# Designing a minibinder against a Geobacteraceae DUF1311 protein

The surface covered by the binder was mostly helical. It took in the leucine-rich helix at the target's N-terminus, the loop that follows, and neighbouring helices with both charged and nonpolar side chains. The target was a DUF1311 domain-containing protein from Geobacteraceae, possibly one domain of it, and the binder was an 84-residue, three-helix minibinder. All structures and binding outcomes here were computed, not measured.

Target sequence: MRGLTITVCLLTILLTATSSHSALKITETDRIDDAYSACLDKSKGVTANMNNCSGDAISKMDKRMNQVYKALMEKLPKPKQELLKNTQRKWLAWRTTEQDLSYALDPNEGGTLQSVSAGGFAYEMLKRRVQELERYLNELEL

Starting binder: DDDDDFEDDLRYLIFYLTREVRKLVSKADKNGDNREEAFALLAQYYSLIHKLRRAAENGDSGGVEAIISQIENLISELEALADR

Predicted complex (target, then binder):
Amino acid sequence: MRGLTITVCLLTILLTATSSHSALKITETDRIDDAYSACLDKSKGVTANMNNCSGDAISKMDKRMNQVYKALMEKLPKPKQELLKNTQRKWLAWRTTEQDLSYALDPNEGGTLQSVSAGGFAYEMLKRRVQELERYLNELEL
Amino acid sequence: DDDDDFEDDLRYLIFYLTREVRKLVSKADKNGDNREEAFALLAQYYSLIHKLRRAAENGDSGGVEAIISQIENLISELEALADR
Repeated sequence: MRGLTITVCLLTILLTATSSHSALKITETDRIDDAYSACLDKSKGVTANMNNCSGDAISKMDKRMNQVYKALMEKLPKPKQELLKNTQRKWLAWRTTEQDLSYALDPNEGGTLQSVSAGGFAYEMLKRRVQELERYLNELEL
Repeated sequence: DDDDDFEDDLRYLIFYLTREVRKLVSKADKNGDNREEAFALLAQYYSLIHKLRRAAENGDSGGVEAIISQIENLISELEALADR
């Protein structure tokens, strides 16, 4: 019954919520996400391949983060540049400690499942930050 | 703020599903020689989650429904594998 209950809740929530969105523009972040998904499809569950997929996606998303950060710095007046710089520095420090905590709390300690999961978590944290910075940039371009 | 509520609901759902999927993969891995198949399903799961997030962000309700169905089938496969 747990699986059926989850299914019903999923369909209800998603059907009611998805009707409010419409914009269909492919961004560089979306392309990195698609490439990661395609890499995982080709991995066939070989953990070395899955870890390579995550490493490549993280590297590309980090480059994207730096691109968006640079674009923001170029558009912001100097006092706001300092706010962004300080916030980004603190986010990078927080990311490191959050990754350590997530790894330590993983119930699958000491195995390849833990490693694969850590790669996925690291990617999602980074992607979320990039999307936050992109939202700031979009607001400035209005 | 319907978009904020939806994004939060989607995040909680994905967190719950991922936790359950990881439990099933761990069980299948420990209970037999099912490691390769379990990790193949895990890789497929992560790929589907990325596609799900993108479909939801784009307002592609048909895509969301199709991906949810694929995740349901995948979870059923994992449950069967974990019970062997």

Each mutant was built on and compared with the working design, the best sequence so far. At first this was the starting binder, which could not be reliably placed on the target.

## 1. L17→Y/R53→K

Predicted binding was unchanged by L17→Y/R53→K. In helix 2, K53 formed a salt bridge with target E124, while Y17 in helix 1 only grazed target I6 and L10. Neither mutation was kept.

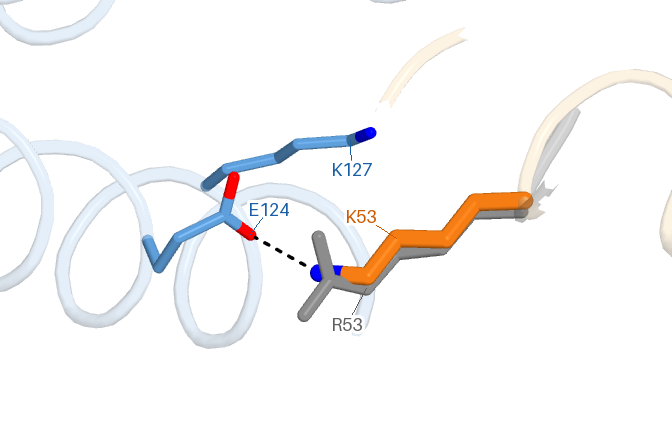
R53→K near target E124 and K127, with the old side chain gray, the new one orange and target residues blue. Only one of the repeated predictions is pictured each time, with dashes for its possible hydrogen bonds; the text counts only contacts that most of the models share.

## 2. F6→K/F39→K

F6→K/F39→K reduced predicted binding. Lysines replaced aromatic rings in helices 1 and 2, perhaps removing useful nonpolar surface. With neither design reliably placed, contacts could not explain the result.

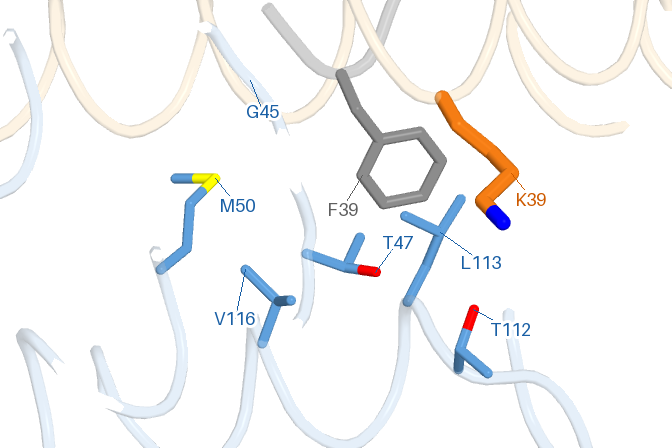
F39→K with target G45, T47, M50, T112, L113 and V116.

## 3. K51→Y

With K51→Y alone, predicted binding was reduced. Helix 2 lost a positive charge and gained a ring, but the binder's position remained uncertain, so no particular contact could be blamed.

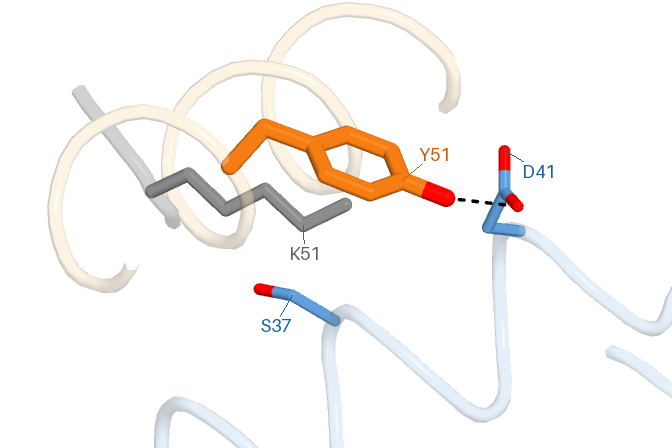
K51→Y with target S37 and D41.

## 4. L13→F/R22→H

L13→F/R22→H, both in helix 1, left predicted binding about the same. F13 lay against target C9, L10 and I13, while H22 touched target L113 and hydrogen-bonded to S117. These plausible contacts brought no advantage, and the starting binder remained the working design.

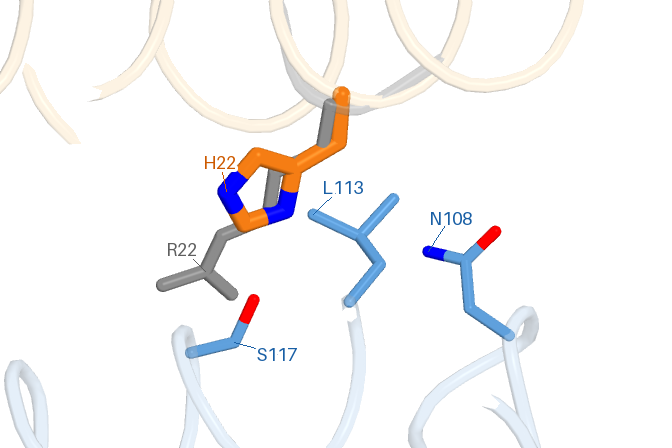
R22→H with target N108, L113 and S117.

## 5. Y46→M

Y46→M greatly improved predicted binding. The binder now took a defined position, with M46 in helix 2 nestled against target L40 and V116. A flexible, unbranched methionine probably fitted this nonpolar patch better than a rigid ring with a polar hydroxyl. This mutant became the working design.

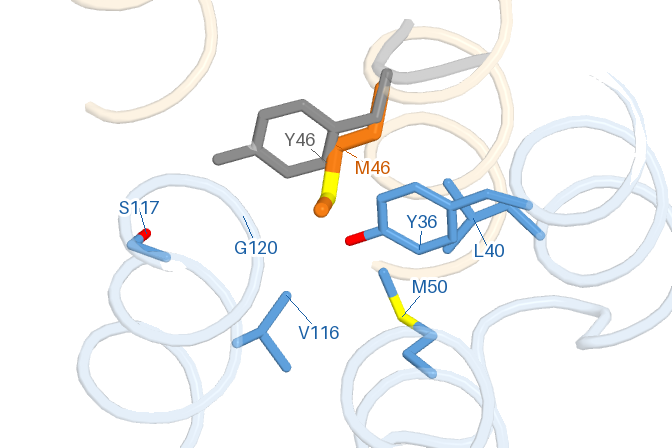
Y46→M among target Y36, L40, M50, V116, S117 and G120.

## 6. D8→R/E57→K

Predicted binding improved with D8→R/E57→K, and both were carried forward. Position 8 in helix 1 had no lasting target contact before or after. In helix 2, E57 had only brushed target H21 and Q131, whereas K57 rested on target L24. Lysine may also have suited the nearby acidic target D30, although the two mutations were not separated. Binder L13 gained contact with target L10, while binder F39 left target T112.

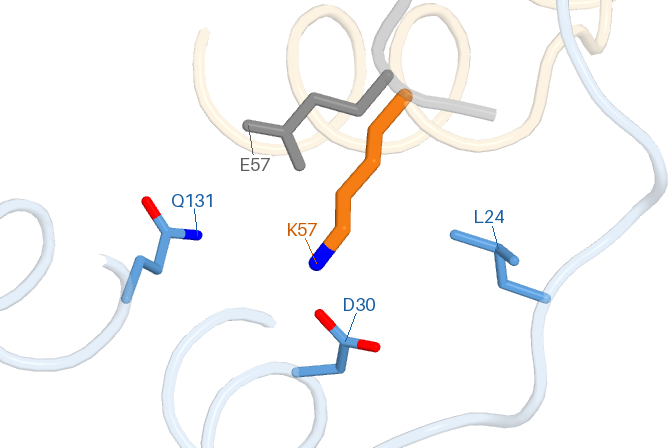
E57→K near target L24, D30 and Q131.

## 7. L13→V/K57→Y/G59→N

The triple mutant L13→V/K57→Y/G59→N had reduced predicted binding. V13 kept target L10 and added I13 and L14. Y57 stayed on target L24 and gained a backbone hydrogen bond to it, and loop residue N59 met target A23. However, binder E20 lost its salt bridge to target R2, and binder H50 its hydrogen bond to target E124. Those losses may have outweighed the gains.

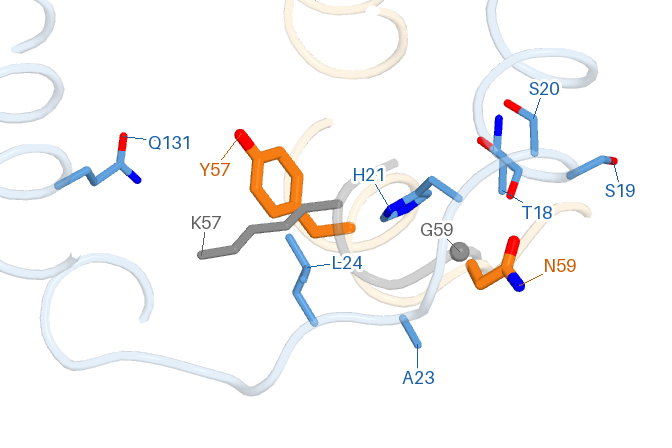
K57→Y and G59→N beside target T18, H21, A23, L24 and Q131.

## 8. R11→F/M46→V/S61→D

Predicted binding was sharply reduced by R11→F/M46→V/S61→D. F11 in helix 1 removed a positive charge near target R128 but hardly reached that residue, and D61 in helix 3 only skimmed target L15. V46 held target L40 but lost V116, suggesting that valine was too short to span the patch. The salt bridge from binder E20 to target R2 also disappeared, and no single cause was isolated.

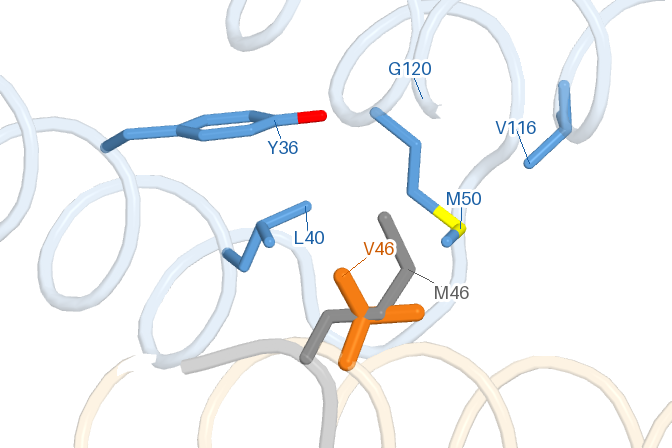
M46→V with target Y36, L40, M50, V116 and G120.

## 9. L10→K/V25→L/A43→G

L10→K/V25→L/A43→G greatly reduced predicted binding, and the binder no longer had a reliable placement. Previously, V25 in helix 1 had touched target L113 and A43 in helix 2 had touched target M50, while binder L10 had no consistent partner. Glycine removes the contacting methyl group and tends to weaken helices, but the larger leucine or the new charge could also have been responsible.

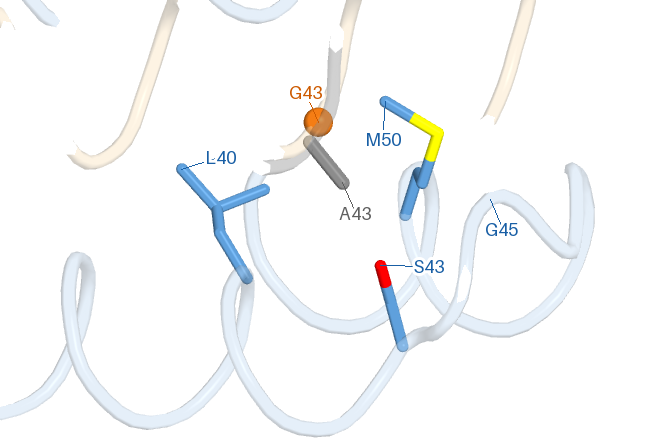
A43→G near target L40, S43, G45 and M50.

## 10. Y16→E/R22→I

A large improvement in predicted binding came with Y16→E/R22→I, both in helix 1. Y16 had only grazed target I6, whereas E16 formed a salt bridge with target R2. Position 22 moved from target S117 to L113, a natural partner for nonpolar isoleucine. Binder L10, L13 and L17 also gained contacts along the target's N-terminal helix, though binder H50 lost its hydrogen bond to target E124. Either mutation or both may have helped, and both entered the working design.

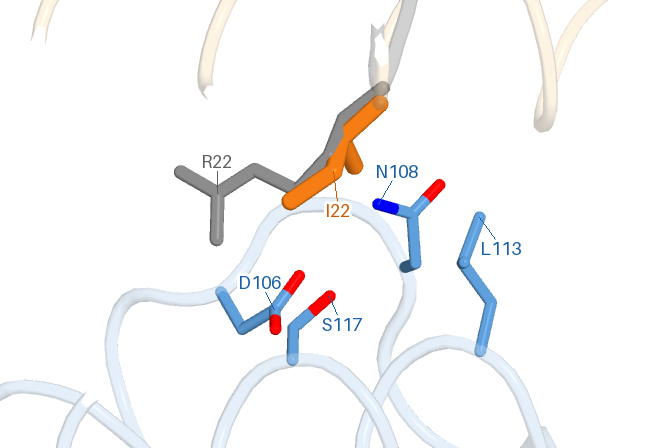
R22→I with target D106, N108, L113 and S117.

## 11. K51→R/I68→P/E72→M

With K51→R/I68→P/E72→M, predicted binding was much reduced and the binder shifted. R51 preserved the salt bridge to target D41 and added a hydrogen bond to target S37, so helix 3 was the likelier problem. There, I68 had rested on target L11, but helix-breaking P68 scarcely reached target V8 and T12. M72 met target T5 and V8, giving up the contact with target L4 and the hydrogen bond to target T7.

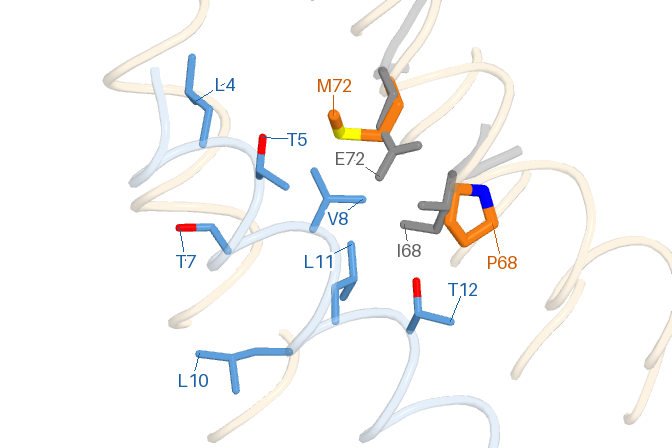
E72→M and I68→P along target L4, T5, T7, V8, L11 and T12.

## 12. A43→I/K57→E

A43→I/K57→E strongly reduced predicted binding and left the binder's position uncertain. Branched isoleucine may have crowded target M50, where alanine had fitted. In the working design, K57 by now formed a salt bridge with target D30, which glutamate would be expected to repel.

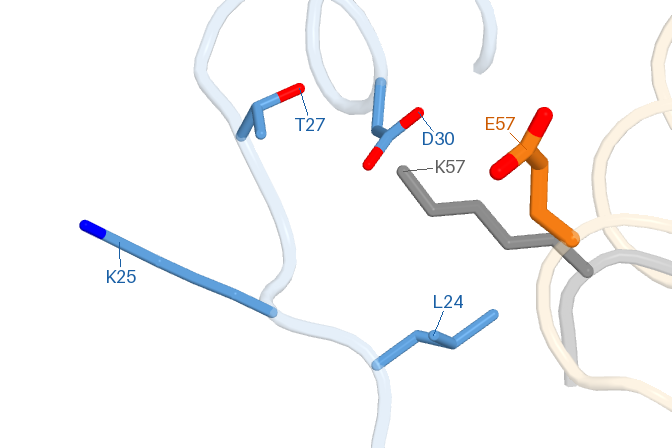
K57→E, laid onto the earlier design's pose, with target L24, K25, T27 and D30.

## 13. L13→F/E65→F

Predicted binding was reduced for L13→F/E65→F. Binder L13 had contacted target I6, C9, L10 and I13, but F13 kept only C9 and I13. In helix 3, position 65 moved from target L15 to L10 and L14. Binder E16 also lost its salt bridge with target R2. The rings may have disturbed the fit along the target helix, although F13 had been tolerated in mutant 4, on the poorly placed starting binder.

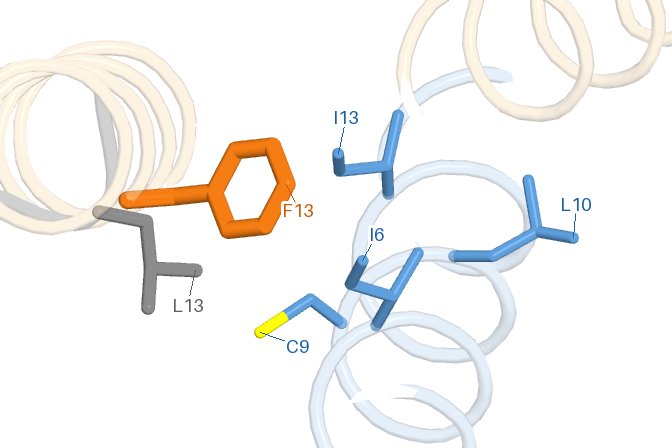
L13→F against target I6, C9, L10 and I13.

## 14. F15→Q

F15→Q left predicted binding essentially unchanged. Neither side chain at this helix 1 position made persistent contact with the target, which probably explains why a polar replacement mattered so little. F15 was retained.

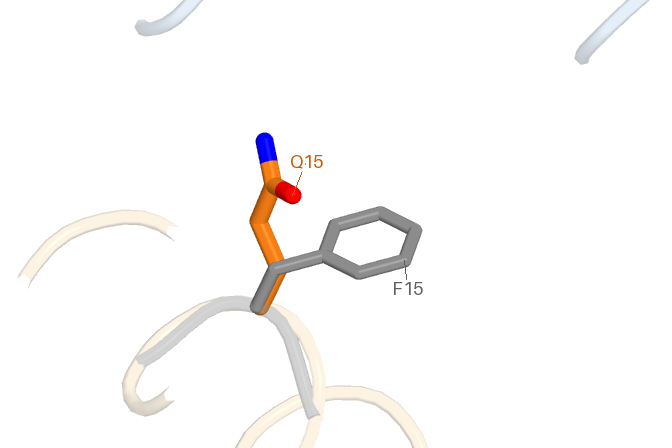
F15→Q, with no target residue close enough to be drawn.

## 15. H50→Y/R53→Q/N58→V

H50→Y/R53→Q/N58→V, all in helix 2, improved predicted binding. Y50 kept contact with target D33, Y36 and Y123, left target S37, and hydrogen-bonded to target E124 instead of D33. R53 had placed a positive charge beside target K127, whereas neutral Q53 hydrogen-bonded to it, probably relieving repulsion. Position 58 only brushed target I26 either way. All three joined the working design, their separate contributions unknown.

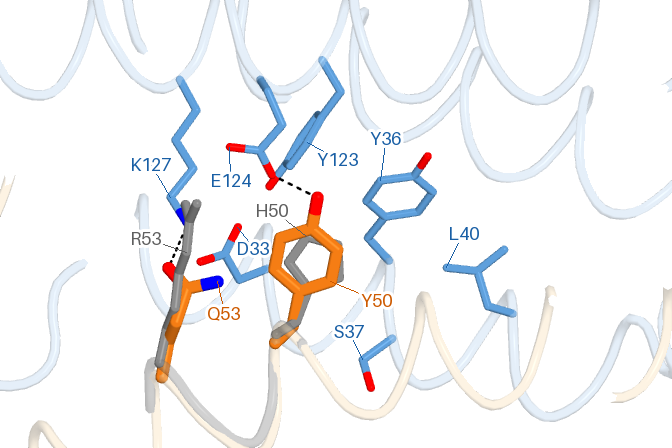
H50→Y and R53→Q with target D33, Y36, S37, Y123, E124 and K127.

## 16. R11→F/K57→Q

For R11→F/K57→Q, predicted binding was reduced. F11 stayed against target R128 without the like charge. Q57 remained on target L24, but lost the hydrogen bond to the backbone of target K25 and traded the salt bridge with target D30 for a hydrogen bond. Losing that charge pair was a plausible cause, though F11, also present in mutant 8, could not be excluded.

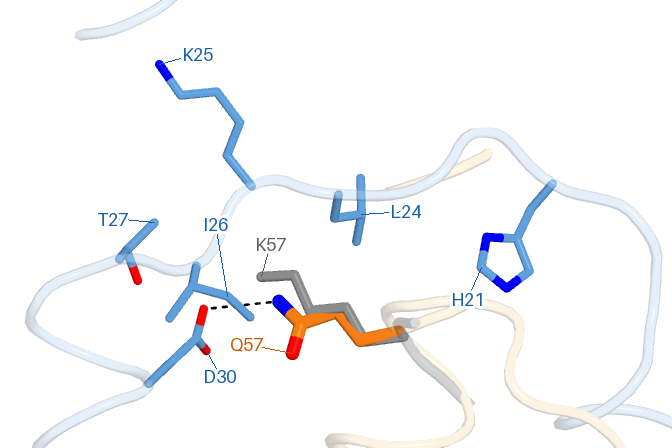
K57→Q with target H21, L24, K25, I26, T27 and D30.

## 17. A40→L

A40→L made no appreciable difference to predicted binding. Alanine in helix 2 had just reached target loop residues K44 and G45, and leucine leaned on K44. Extra contact with a flexible, charged side chain apparently offered little, and A40 stayed.

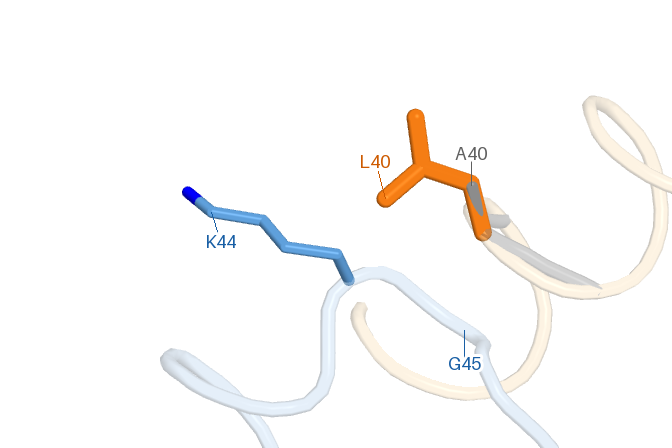
A40→L beside target K44 and G45.

## 18. R35→T/F39→N

Predicted binding was reduced by R35→T/F39→N, both in helix 2. The shorter T35 lost the hydrogen bond to target T112, and N39 kept target G45 and L113 but lost T47. The binder also shifted, with binder F6 sliding from target I13 and A17 to L15 and T18. The longer original side chains may have helped hold it in register.

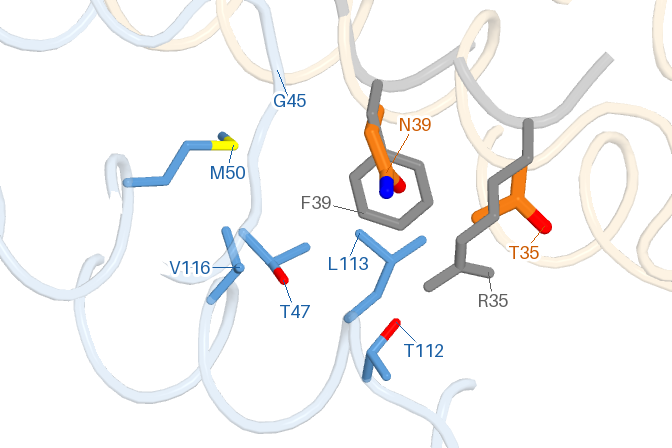
F39→N and R35→T with target G45, T47, M50, T112, L113 and V116.

## The final design

Mutant 15 was the best overall, with a confidently modelled interface and predicted binding greatly improved over the start. It carried D8→R/Y16→E/R22→I/Y46→M/H50→Y/R53→Q/E57→K/N58→V.

Final binder: DDDDDFERDLRYLIFELTREVIKLVSKADKNGDNREEAFALLAQYMSLIYKLQRAAKVGDSGGVEAIISQIENLISELEALADR

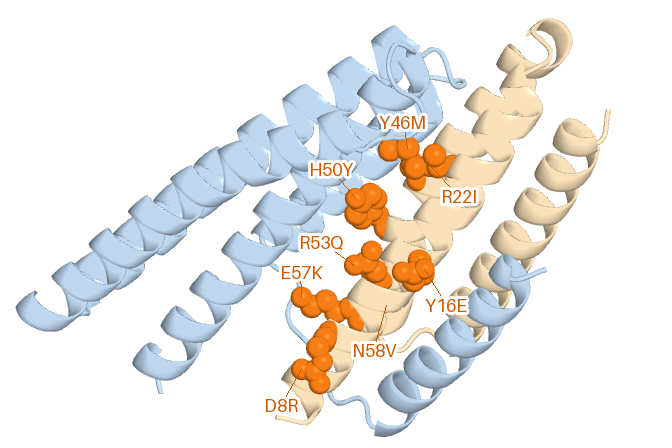
The final complex, with the target pale blue, the binder pale orange and side chains that differ from the start as orange spheres.

## What the target wants

The predictions most clearly favored methionine at binder position 46, spanning target L40 and V116. Around it, they favored small A43 against target M50, aromatic F39, and nonpolar I22 and V25 on target L113. Binder F6, L10, L13, L17, V64 and I68 supplied nonpolar cover for the target's N-terminal helix.

Among polar positions, the predictions favored complementary charges: binder E16 and E20 at target R2, binder K51 at target D41, and binder K57 at target D30. Binder R35, Y50, Q53 and E72 hydrogen-bonded to target T112, E124, K127 and T7, respectively.

They disfavored tyrosine at binder positions 46 and 51. Evidence from combined mutations, which was less certain, also argued against valine at 46, resizing A43, polar residues at 39, phenylalanine at 11, replacing K57, and proline within helix 3.